The surface this nanobody covered was made mostly of loops and strands, with nonpolar side chains lying among polar ones and exposed backbone. It belonged to a Roadblock/LAMTOR2 domain-containing protein from Gammaproteobacteria.

Target sequence: MQLDDLKQKILTIANKEYPGVALIEFEDNKIVSLSEYDIEDVIKALTELQDNAFLINAIRIGTDQTVSFGHLEITAKGRSFLK

Starting nanobody: QVQLQESGGGLVQPGGSLRLSCAASGFTSSDWFMYWVRQAPEKGLEWVSTINLDDGSTYYKDSVKGRFTVSRDNAKNTLYLQMNSLKPEDAAQYYCATDSGSYRSRLYRGQGTQVTVSS

In silico complex, binder last:
Amino acid sequence: MQLDDLKQKILTIANKEYPGVALIEFEDNKIVSLSEYDIEDVIKALTELQDNAFLINAIRIGTDQTVSFGHLEITAKGRSFLK
Amino acid sequence: QVQLQESGGGLVQPGGSLRLSCAASGFTSSDWFMYWVRQAPEKGLEWVSTINLDDGSTYYKDSVKGRFTVSRDNAKNTLYLQMNSLKPEDAAQYYCATDSGSYRSRLYRGQGTQVTVSS
């Protein structure tokens, strides 16, 4: 998987807190640490990173299309790929 | 709407213990995690601990691991933070927080409870 700038920034944020987690904070319908990105782009990036096991516990989309955000928890795979 | 109310803070000597409580209500199926966070003067909000509401998994910042224990009483919808071997650097306003299902807010938190550690 090749990482674009957004995905790389997400993993970098998560890696700063390793082995802990980075919080996802909102302000004005934007994620504070990722405020230059549209929220829909961030949702897509989190979903792809999680589906590929670079992150866990980041995002959950319910059957009613409700989006729940957790936290940024980087895996060993994600850390390896980030370099 | 989630409502959170922290209690149990106070003044303690280094090496002492405190147990914080967080009374929680208004959770929905979209609520996934609860957190303990803290804020010292002139500092940003600092993550301390996480509990997964679905499976009870717990996570800790390295500097508190082995000293702090987060737990939840499912019957009372109450989150606890047992803090042992307290250090001056643990002094802060402590908040419990959760992810809201709302697009417009995250890290719902209460008013907080003050923990002071002094000799």

The structures were predictions, and every shift in binding was a computer model's assessment of them, not a measurement. Residues are numbered sequentially along each chain. Each design made one change to the best nanobody so far, called the parent.

The first design changed R to Y at position 104, in CDR3, where arginine only grazed the target's N29. Compared with the parent, its predicted binding was judged equivalent. Tyrosine also just brushed N29, apparently finding no surface for its ring, and was not kept.

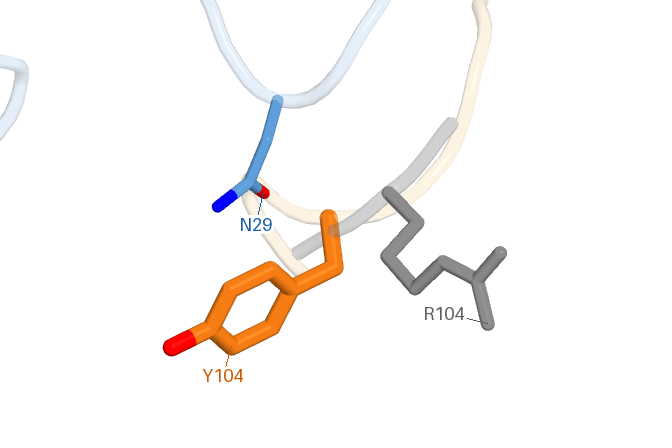
R to Y at position 104 beside target N29, with the old side chain gray, the new one orange and target residues blue. Each close-up shows one of several predicted models, with close polar atoms joined by dashes; a bond that most other predictions lack is treated as absent in the text.

In CDR1, W to Y at position 32 replaced a ring that lay against the target's N57, A58, I59, R60, F69 and G70. The variant's predicted affinity decreased. It could not be placed on the target with confidence, so the loss of tryptophan's broad surface was only a plausible cause. W32 stayed.

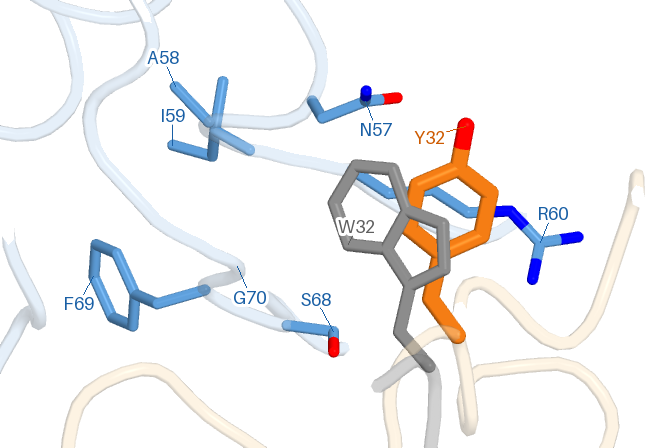
W to Y at position 32, with target N57 to R60 and S68 to G70.

Y to D at position 103 removed a CDR3 tyrosine that had no consistent contact with the target. The change did not move predicted binding and was dropped. Aspartate found no partner either, while the binder's R104 gained contact with target F26 and its L107 lost contact with target E25.

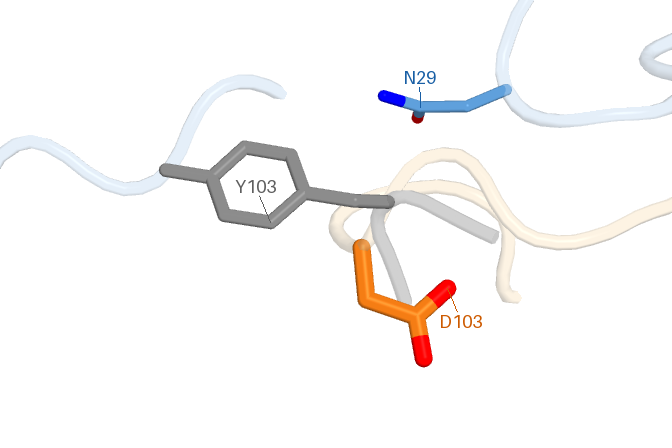
Y to D at position 103, with target N29.

Next came S to A at position 30, a CDR1 residue that skimmed the target's R60 and S68. Modelled binding was judged similar to that of the parent, which was retained. Alanine hydrogen-bonded to S68 through its backbone, suggesting that the side chain mattered little here.

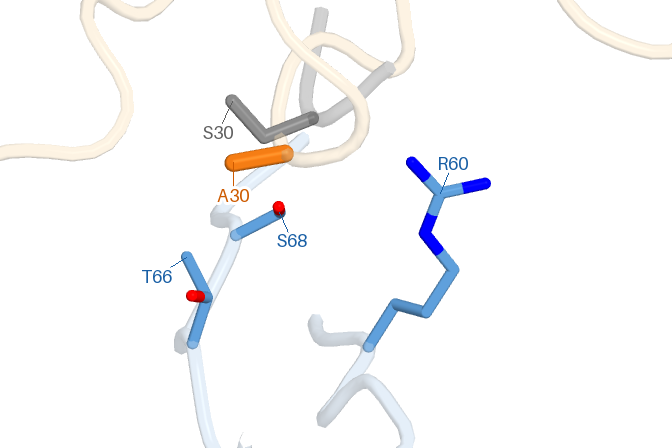
S to A at position 30, with target R60, T66 and S68.

D to H at position 99 altered a CDR3 residue in marginal contact with the target's F69 and G70. Computed affinity increased, and this design became the parent. Histidine hydrogen-bonded to the backbones of target I24 and F69 and rested against F69, although the binder's L107 lost contact with target E25. The ring, with its two nitrogens, probably bridged two stretches of backbone that the shorter aspartate could not.

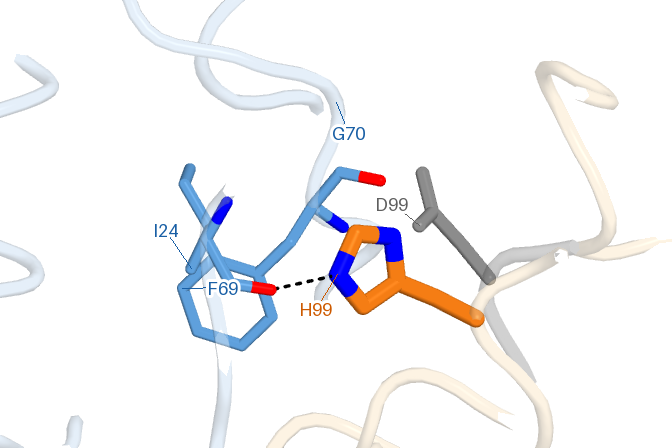
D to H at position 99, with target I24, F69 and G70.

H to Y at position 99 then exchanged that bridging ring for a larger one. The change impaired predicted binding, so H99 remained. Tyrosine kept the bond to target I24 and lay against I24 and G70, but lost both interactions with F69. The binder's V37 also parted from target L23, and its Y103 from target I39 and I43. The site seemed to need histidine's size and bonding geometry more than a ring as such.

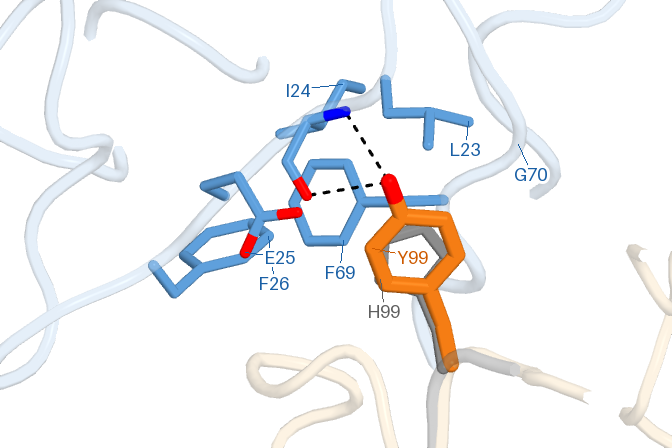
H to Y at position 99, with target L23 to F26, F69 and G70.

G to V at position 101 added a side chain where CDR3 only just reached the target's V67. Set against the parent, the variant was predicted to bind about equally and was left behind. Valine met target T66, and the binder's Y59 met target E73, but these extra contacts brought no evident benefit.

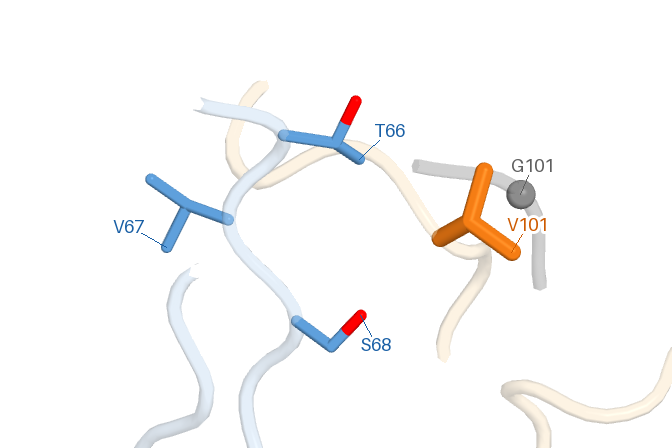
G to V at position 101, with the old binder overlaid on the new pose near target T66, V67 and S68.

R to P at position 104 replaced an arginine that now lightly touched the target's F26 and N29. Expected affinity was maintained, and the parent stood. Proline settled against N29, a polar residue that probably offered its nonpolar ring little reward.

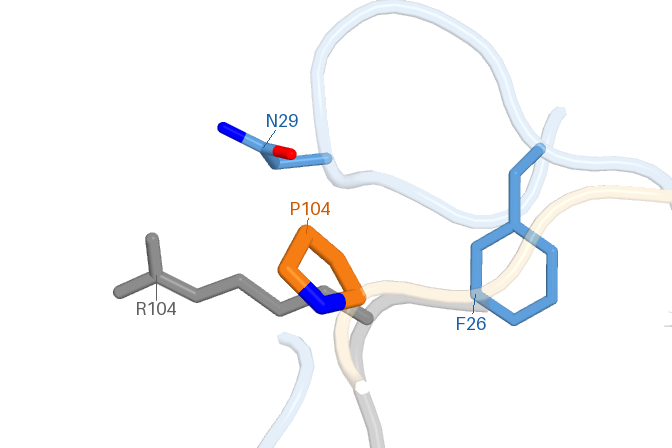
R to P at position 104, with target F26 and N29.

F to Y at position 33 added a hydroxyl to a CDR1 ring resting on the target's N57 and G70. This weakened predicted binding, and F33 was retained. No reliable pose emerged to explain why, though a hydroxyl can be costly where it lacks room or a bonding partner.

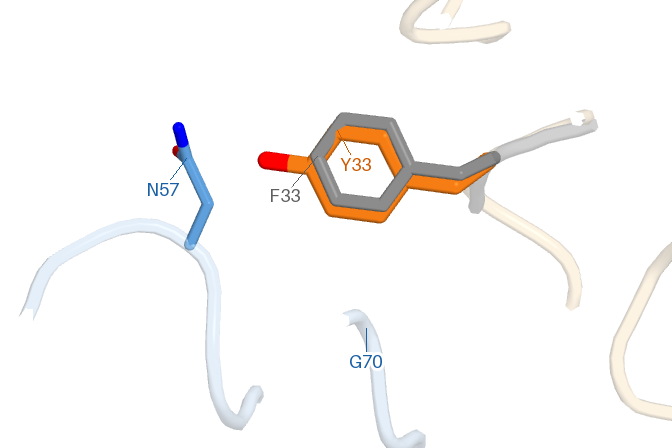
F to Y at position 33, with target N57 and G70.

Y to L at position 103 revisited a tyrosine that, in this parent, contacted the target's I39, I43 and V67 and hydrogen-bonded to its E40. Computed binding was judged comparable, and the change was not adopted. Leucine merely skimmed target T66 and V67, and the binder lost W32's contact with target S68 and Y35's bond to target H71. New contacts may have compensated, from the binder's S105 to target F26 and F69 and from its Y59 to target E73.

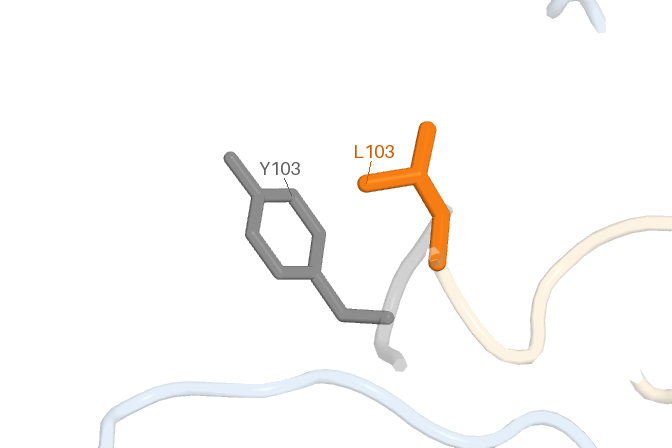
Y to L at position 103, with the old binder overlaid on the new pose.

D to T at position 31 removed a CDR1 charge at the fringe of the target's R60. Predicted affinity held level, and D31 stayed. Threonine touched R60 just as faintly, so the charge had probably contributed little.

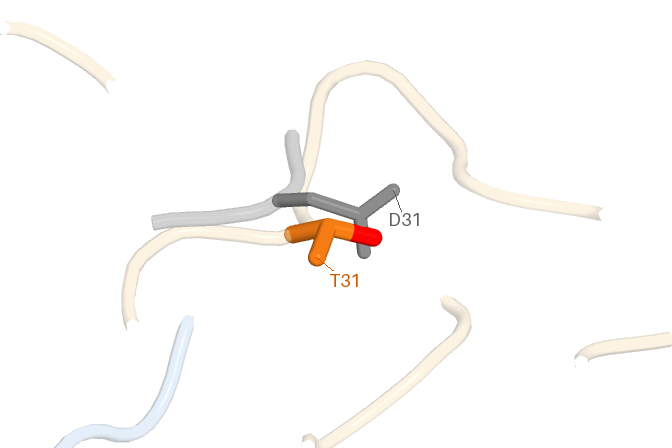
D to T at position 31 of the binder.

In CDR2, T to H at position 50 enlarged a residue that scarcely reached the target's H71. The change greatly improved predicted binding and was carried forward alongside H99. Histidine pressed against target V21 and H71, while the binder's H99 gained contact with target G70. The ring likely filled a space between two target loops that threonine had left open.

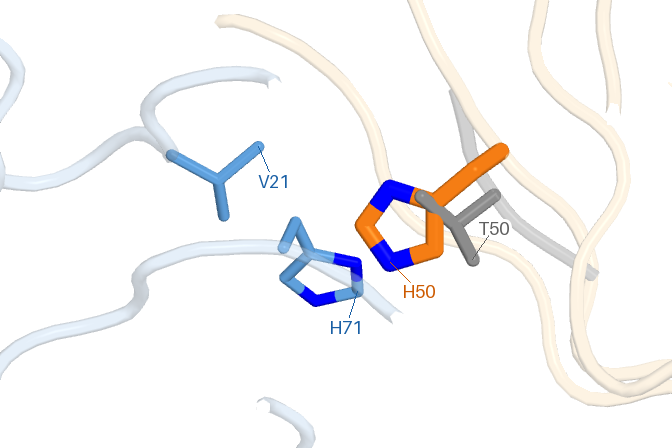
T to H at position 50, with target V21 and H71.

S to D at position 102 put a charge where CDR3 grazed the target's V67. Modelled binding was judged equivalent to the new parent's, and serine was kept. Aspartate made no lasting contact, consistent with a position at the edge of the interface.

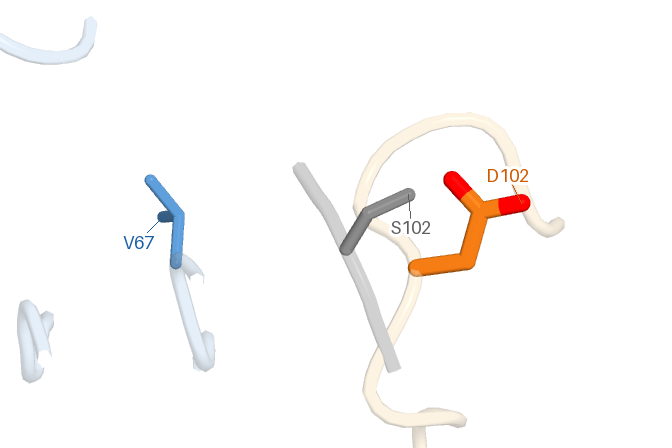
S to D at position 102, with target V67.

W to Y at position 32 was tried again in this parent, where tryptophan still covered the target's N57 to R60, F69 and G70. Predicted affinity fell, and the change was discarded. Tyrosine held most of those contacts and added target S68 but missed A58, and the binder's H99 slipped off target G70. A single ring apparently covered this patch less well than tryptophan's fused pair.

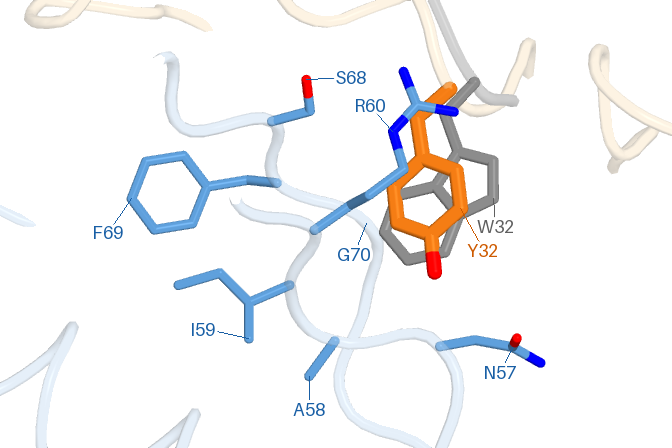
W to Y at position 32, among target N57 to R60 and S68 to G70.

Y to T at position 35 shortened a CDR1 residue that lay against the target's L23 and H71 and hydrogen-bonded to H71 and the G70 backbone. The change severely impaired predicted binding, so Y35 remained. Threonine made no consistent contact, and the binder's V37, W47 and H50 lost their contacts with target L23, G20 and V21, respectively. A new bond from H50 to target H71, and contacts from the binder's Y59 to target V21 and H71, did not make up the loss. Tyrosine probably both anchored the target and held it against neighboring binder residues.

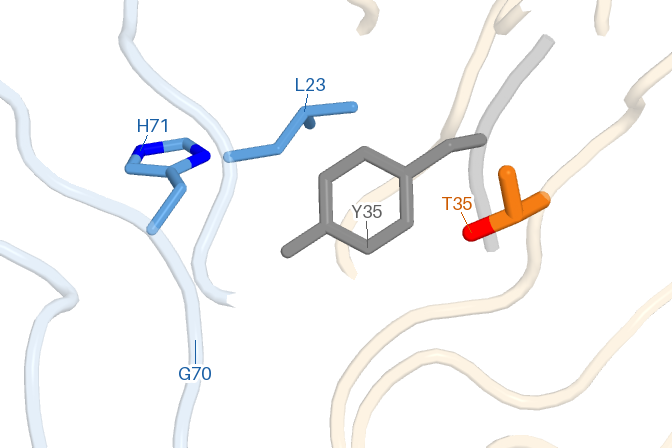
Y to T at position 35, with target L23, G70 and H71.

R to I at position 104 placed a branched, nonpolar side chain where arginine brushed the target's N29. Against the parent, its predicted binding was judged better, and the change was kept. Isoleucine nestled against target F26, V67 and F69. The binder's Y103 and S105 formed backbone-to-backbone hydrogen bonds with V67, while its S30 lost a backbone bond to target S68. Unlike tyrosine or proline in earlier parents, isoleucine reached this hydrophobic cluster, and its preference for an extended backbone may have helped CDR3 pair with the target strand.

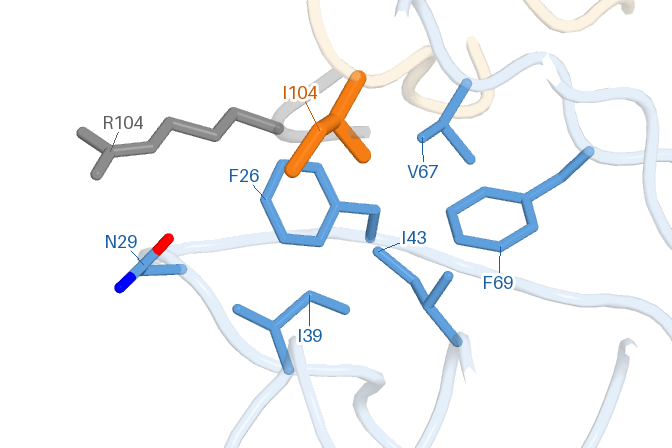
R to I at position 104, with target F26, N29, I39, I43, V67 and F69.

That design was the best overall, combining D to H at position 99, T to H at position 50 and R to I at position 104. It was predicted to bind far better than the starting nanobody, and its interface was modelled with confidence.

Final nanobody: QVQLQESGGGLVQPGGSLRLSCAASGFTSSDWFMYWVRQAPEKGLEWVSHINLDDGSTYYKDSVKGRFTVSRDNAKNTLYLQMNSLKPEDAAQYYCATHSGSYISRLYRGQGTQVTVSS

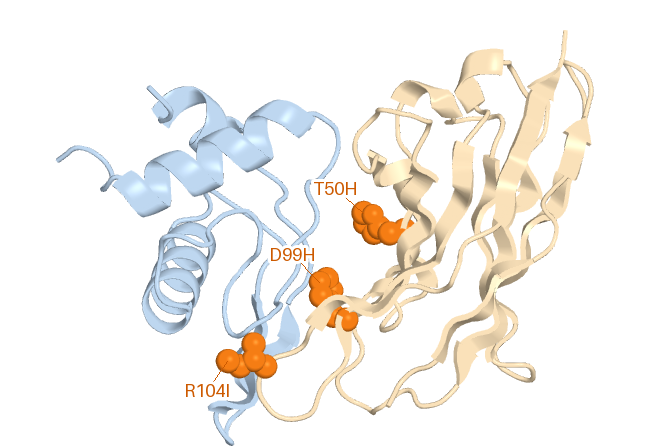
The final complex, with the target pale blue, the binder pale orange and the side chains that differ from the start as orange spheres.

The predictions favored a binder with an aromatic core in CDR1: tryptophan at 32 across the target's N57 to R60, phenylalanine at 33 beside target N57 and G70, and tyrosine at 35 bonding to target G70 and H71. They also favored histidine at 50 against target V21 and H71, histidine at 99 linking the backbones of target I24 and F69, and a branched hydrophobic residue at 104 against target F26, V67 and F69. Framework residues V37, L45 and W47 covered the target's G20, V21 and L23, and the binder's D54 formed a salt bridge with target R60, though none of these was varied.

The changes tried at binder positions 30, 31 and 101 to 103 made little predicted difference. Those to avoid were a smaller side chain at 32 or 35, an added hydroxyl at 33, and tyrosine in place of histidine at 99.